# Fitting a minibinder to nucleoside diphosphate kinase

Nucleoside diphosphate kinase moves phosphate groups between nucleotides, and our target is the version from an Elusimicrobiota bacterium.

The target sequence: MAKEISCVIVKPDGVGKSVVGKIIDRLEGEGFRLLAARMIRPTAERMGEFYAEHRGKPFYEGLLKFITTGPAVVTVWEGENVISRVRALIGATDPKKAAPGTFRGQWGTDNRRNLVHASDSPSSGARETAFFFTPEELAPYDPALWSRPEFAPPSA

The starting 64-residue minibinder: MDEVVRKIARGIKAVANDGSLSNREKFYKFLELAMYAQLYRDKTGDQRFKALLKILLKEFKKLE

Predicted structure:
């Protein structure tokens, strides 16, 4: 129960502002483990399913139009309390209310163009991860395996 | 397709009822089942996979 999974999506405004690397760097710096990452070209059909809980709300169609304006980067992170800790790094939904040190405070534009999505619960993290990734793409790993001597080139 | 739906459904029940699994172990086993259910829903459009995903969401919430 200590470790959770969060799906963190850098939206087209974040990709357009070239902050994908800055977001990934900050998340790794927190000690979270990156499990999967993929750049996607969102479609209205696919993201309509992703955002299905918002169907019927007045902002839904505008959200779909925005999220399909360019590429997005979908990432999955494992870590202790990653759900709440990532959401604290992101900041308030409205970037104008987000603290200056948060992602949204630094780089967000408005309530719609708010840079980044992150899972709001462990169950949402599971659903969203399963939405974007297959078992082959989501592999646990030993972060030190690469460093074992058997992977070194031959001495002579 | 009936076989895949039943296999995933049996997998969900087996994980939920396995008293030897920690909540963390159950979480990752349910996640694998959810990834397969989503994959087959995307490939086929069969509404039974949507139903399985709803069941899995309830199982994830129980682990919270």

The site runs along the target's mostly helical stretch from S121 to L138, with K3, I5 and E78 on neighbouring strands and R46 on another helix. The binder meets it with helix 2, helix 3 and its last residue.

Every structure and outcome here is computed, and nothing has been measured. Each mutant is compared with the current lead, which at first is the starting design.

## Helix 3, the tail and the middle of helix 2

Would L57M make the binder better? L57, on binder helix 3, rests against the target's S123. Probably not; predicted binding looks unchanged, and the edit is left behind. Methionine keeps that contact and also reaches the target's R127, so one flexible, greasy side chain seems about as good here as another.

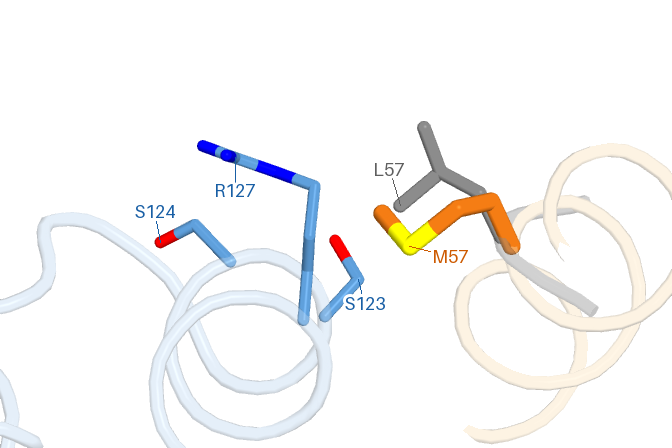
L57M beside target S123, S124 and R127, with the old side chain gray, the new one orange and target residues blue. These views use one predicted model apiece and draw its polar contacts as dashes; the text goes by what most predictions agree on, which may be fewer bonds.

Is it true that K61I would leave binding unaffected? K61, further along helix 3, only grazes the target's S123. No, predicted binding drops sharply, and the mutant has no reliable placement on the target. So faint a contact doesn't explain this. Isoleucine branches right next to the backbone and may suit the helix's end less well than lysine.

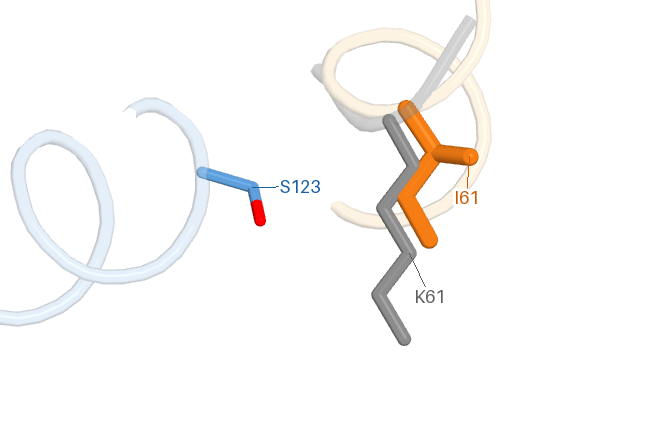
K61I near target S123, laid onto the earlier design's pose.

What would you expect from F60I? The binder's F60 lies against S123 and A126 on the target helix. Expect much weaker predicted binding, with no trustworthy complex. Isoleucine is still hydrophobic, but its early branch may be the wrong shape to cover these small residues.

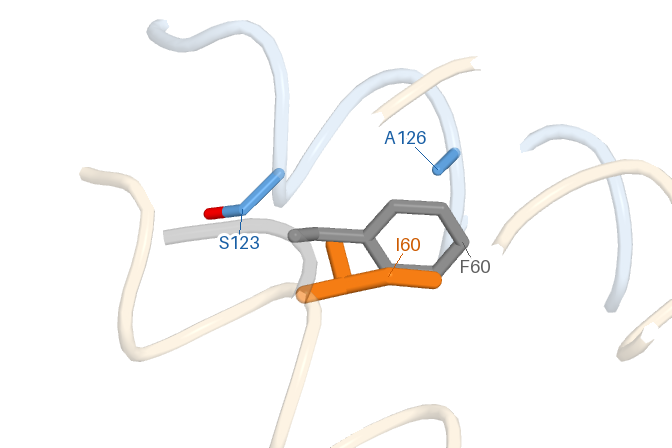
F60I with target S123 and A126.

True or false: M35F+K61Q+E64F would boost affinity. M35, on binder helix 2, nestles among the target's A130, F133, T134, P135 and L138. K61 grazes S123, while the terminal E64 touches P122 and hydrogen-bonds to S123, including its backbone. False; predicted affinity falls a long way, and the binding pose becomes uncertain. A rigid ring might crowd position 35, and phenylalanine cannot replace glutamate's side-chain hydrogen bonds, but the blame cannot be divided.

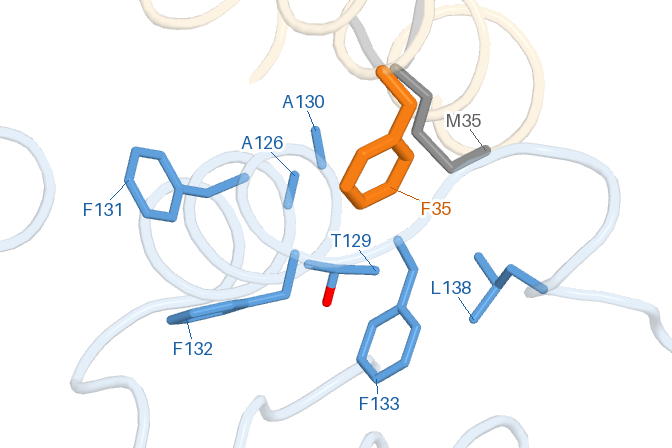
M35F among target A126, T129, A130, F133 and L138, laid onto the earlier design's pose.

Would E64S alone be a step backward? It changes the binder glutamate that sits against the target's P122 and hydrogen-bonds to S123. Yes, modelled binding worsens greatly, with no convincing docked position. Serine is probably too short to make the same bonds, and it lacks the negative charge that suits the start of a target helix.

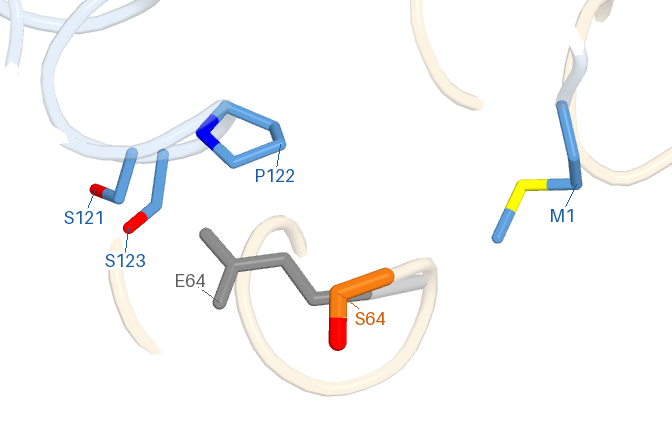
E64S near target S121, P122 and S123, laid onto the earlier design's pose.

## Along helix 2

Is R24E expected to keep, gain or lose binding? R24, early in binder helix 2, forms a salt bridge with the target's E78 but also presses against K3, another positive charge. It is likely to gain predicted binding, and it becomes the current lead. E24 only brushes K3, the salt bridge is gone, and the binder's M35 loses touch with F133. Relieving the repulsion with K3 apparently outweighs those losses.

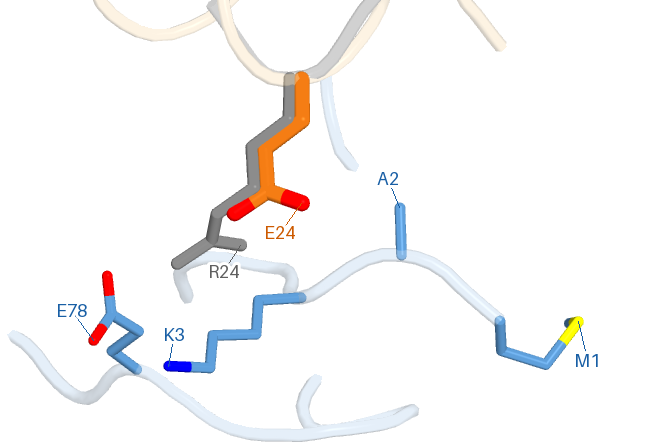
R24E with target K3 and E78.

Would Q38R make the binder better? Q38, on helix 2, lies over the target's A130 and F131. Probably not; it looks far worse in the prediction. Arginine keeps both contacts and gains a salt bridge with the target's E49, but comes close to the positive R46. The binder's L57 also slips off S123. Repulsion from R46 may cost more than the new bridge returns.

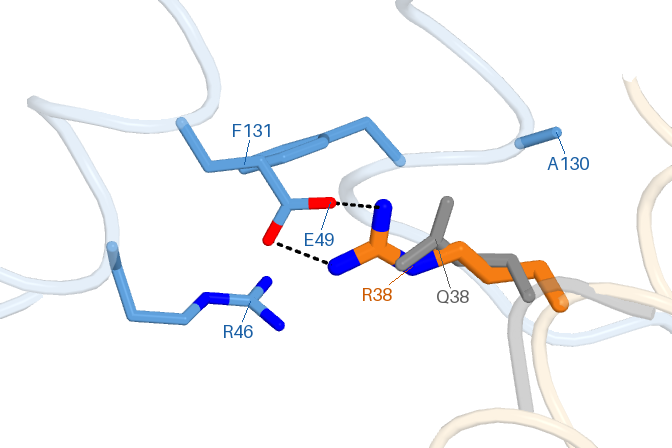
Q38R with target R46, E49, A130 and F131.

Is it true that K61V, back on helix 3, would leave binding unaffected? The lysine still just skims the target's S123. No, computed binding drops steeply. Valine skims S123 too, so the contacts offer no explanation. Like isoleucine, it is uncharged and branched near the backbone, which suggests a problem with helix shape or lost charge.

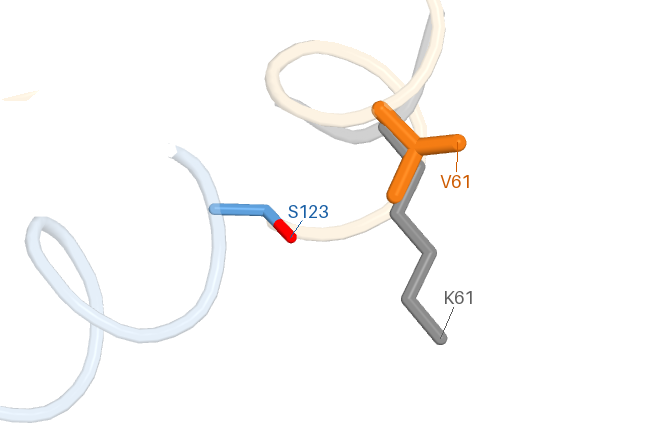
K61V near target S123.

What would you expect from Y28L? The binder's Y28 leans on the target's I5 and hydrogen-bonds to E78. Expect far weaker predicted binding, without a dependable pose. Leucine offers neither the broad ring nor the hydroxyl, and the strand surface probably benefits from having both on one side chain.

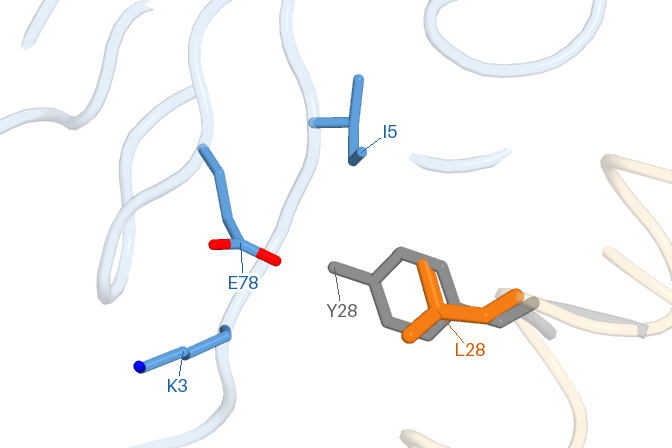
Y28L with target K3, I5 and E78.

True or false: Q38T would boost affinity. Again the edit replaces the binder glutamine covering the target's A130 and F131. False; predicted affinity goes down heavily. Threonine reaches A130 but not F131. Elsewhere, the binder's R41 ends up near the target's R46, and L57 leaves S123. Taken with Q38R, this suggests that the spot suits a long, neutral side chain.

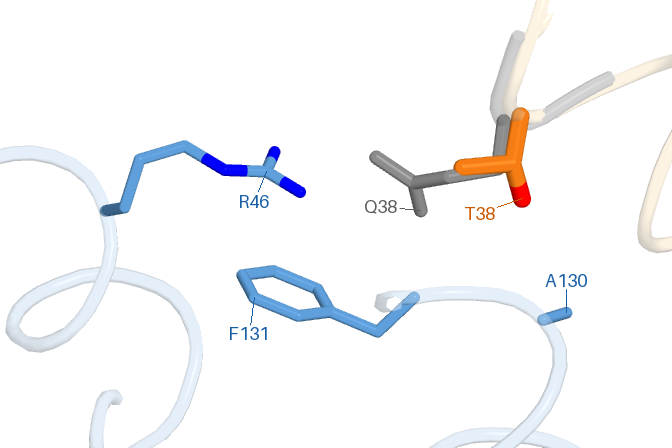
Q38T with target R46, A130 and F131.

Would R41Y be a step backward? R41, late in binder helix 2, makes a salt bridge with the target's E49. No, it is a predicted step forward, and it joins R24E in the current lead. Tyrosine hardly touches E49, so new packing doesn't account for the gain. Removing a positive charge from the neighbourhood of the target's R46 may be what helps.

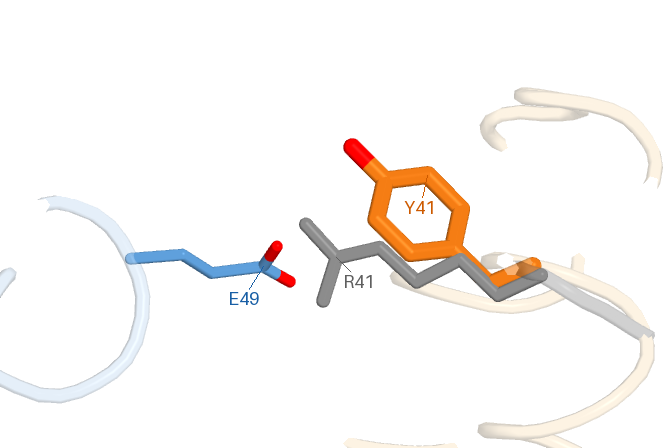
R41Y near target E49.

## Across both binding helices

Is Y36R+Q47K+F60L expected to keep, gain or lose binding? Y36 on binder helix 2 touches the target's P135. On helix 3, Q47 has no lasting target contact, and F60 covers S123 and A126. This mutant is likely to gain predicted binding, and all three edits enter the current lead.

R36 stays on P135 and adds a salt bridge with the target's E136, while K47 remains out of contact. L60 keeps both of phenylalanine's partners, and the binder's L57 moves from S123 to R127. The bridge is a plausible contributor, though no edit can be credited separately. Leucine branches further from the backbone than isoleucine, which may be why it is tolerated at 60.

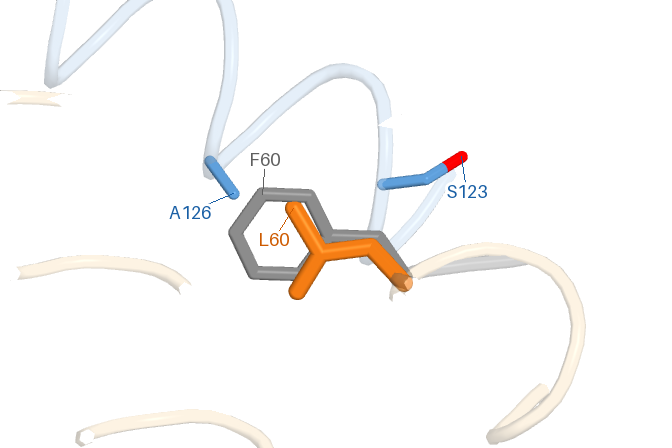
F60L with target S123 and A126.

Would L31F+L39Y+E64D make the binder better? On helix 2, L31 sits against the target's A126 and T129, and L39 against T134. The binder's E64 holds P122 and S123. Probably not; the prediction is much worse, and the binder shifts on the target.

F31 spreads onto I5 and L138, Y39 loses its steady contact, and D64 trades the S123 hydrogen bonds for a touch on A2. The binder's F27 leaves P122 and A126 for K3, and Y28 leaves I5, while E24 and Y28 pick up the target's R33. Extra bulk and a shorter terminal acid may together unseat the binder.

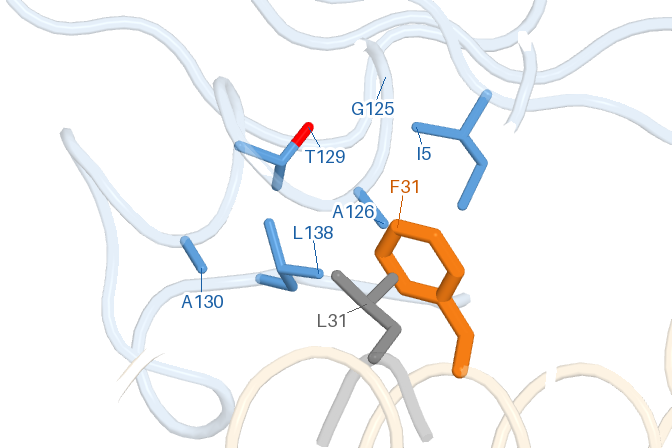
L31F among target I5, A126, T129, A130 and L138.

Is it true that L57D would leave binding unaffected? The binder's L57 now rests on the target's R127. Yes, predicted binding is essentially unaffected, and the lead keeps its leucine. Aspartate forms a salt bridge with R127, and the binder's M35 regains F133. The bridge may simply offset the lost greasy contact. As with L57M, the position looks permissive.

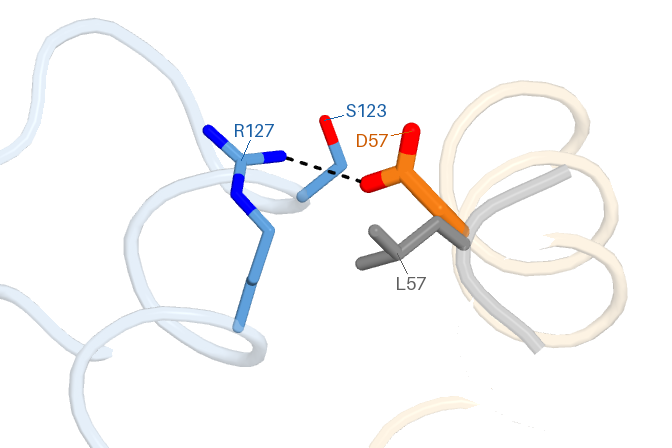
L57D with target S123 and R127.

What would you expect from E24F+L39E+L60F? In the current lead, E24 touches the target's K3, L39 touches T134, and L60 covers S123 and A126. Expect weaker predicted binding. F24 spreads across K3, E4, I5 and E78, F60 keeps leucine's partners, and E39 lands near the negative E136.

The binder's Y28 gains the target's P140 but loses its hydrogen bond to E78, while M35 gains F133 and L57 leaves R127. Charge repulsion and the lost hydrogen bond are reasonable suspects, though the edits are not tested apart.

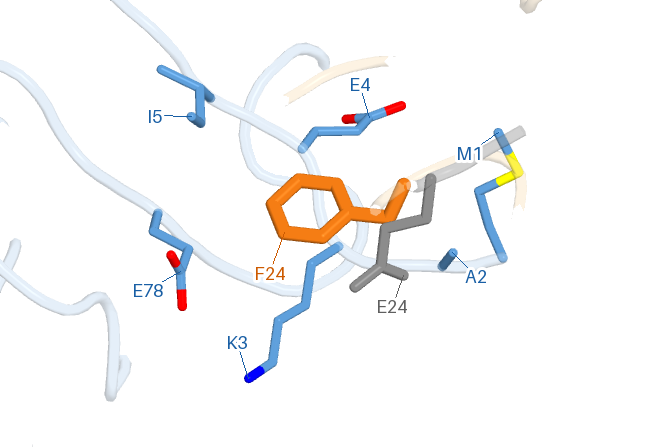
E24F with target K3, E4, I5 and E78.

True or false: L31M+E32L+L39V would boost affinity. All three sit on binder helix 2, where L31 meets the target's A126 and T129, E32 meets P135, and L39 meets T134. False; computed affinity plunges, and no credible pose emerges. Each new side chain is hydrophobic, so greasiness alone seems insufficient on this face. Which edit does the damage is unclear.

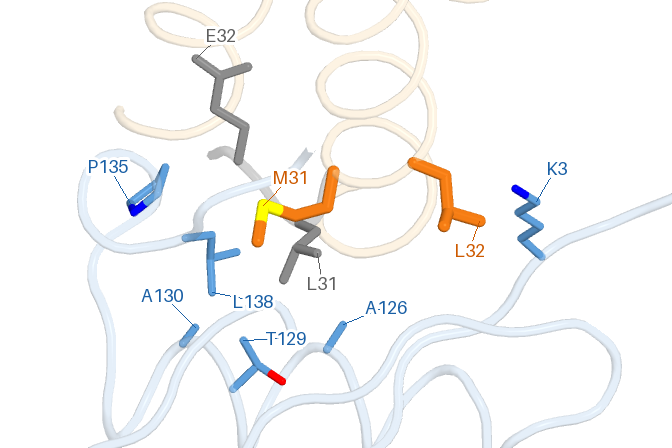
L31M+E32L with target A126, T129, A130, P135 and L138.

Would L60A+K61F+E64N be a step backward? These binder positions gather around the target's S123: L60 covers it and A126, K61 grazes it, and E64 hydrogen-bonds to it while touching P122. Yes, predicted binding worsens severely, and the binder's placement is unresolved. Alanine offers less surface, and the other edits remove charges at positions already sensitive to change. Any of them could contribute.

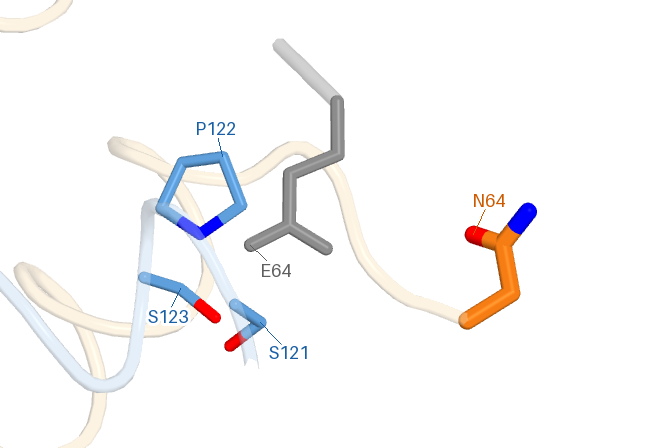
E64N near target S121, P122 and S123, laid onto the earlier design's pose.

Is Y41N expected to keep, gain or lose binding? The binder's Y41 has no consistent target contact in the current lead. It is likely to keep its predicted binding, so the tyrosine stays. Asparagine makes no steady contact either, supporting the idea that R41Y helps by removing arginine rather than by adding a ring.

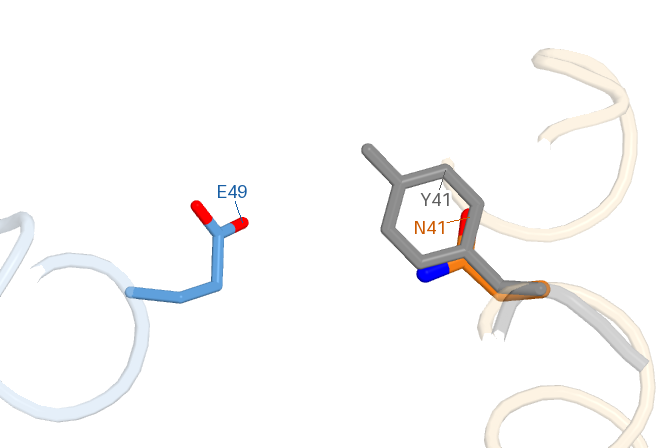
Y41N near target E49.

## The whole interface

The best design carries R24E+Y36R+R41Y+Q47K+F60L. It is predicted to bind far better than the start, with a confidently modelled interface.

Its sequence: MDEVVRKIARGIKAVANDGSLSNEEKFYKFLELAMRAQLYYDKTGDKRFKALLKILLKELKKLE

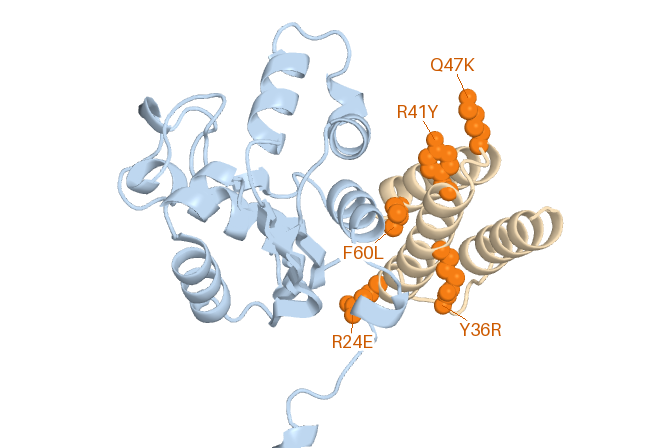
The final complex, with the target pale blue, the binder pale orange and side chains that differ from the start shown as orange spheres.

The predictions favor a hydrophobic strip on binder helix 2, with F27, L31 and M35 covering the target from I5 and A126 across to P135 and L138. L39 extends it to T134. F27 is never edited and the others change only in groups, so their individual preferences remain uncertain. The evidence is more direct for tyrosine at 28, bridging I5 and E78, and glutamine at 38, reaching A130 and F131.

At the other end of the binder, the models favor leucine or phenylalanine at 60 over isoleucine, lysine at 61, and glutamate at 64 to hydrogen-bond with the target's S123. Position 57 accepts either a greasy or an acidic side chain.

Around the edges, the favored design puts glutamate at 24 beside the target's K3, arginine at 36 beside E136, aspartate at 42 beside R46, and a neutral residue at 41. The predictions argue against positive charges near K3 or R46, shorter side chains at 38 or 64, and isoleucine or valine at 61. A salt bridge alone is a poor guide here, since its value appears to depend on the other charges nearby.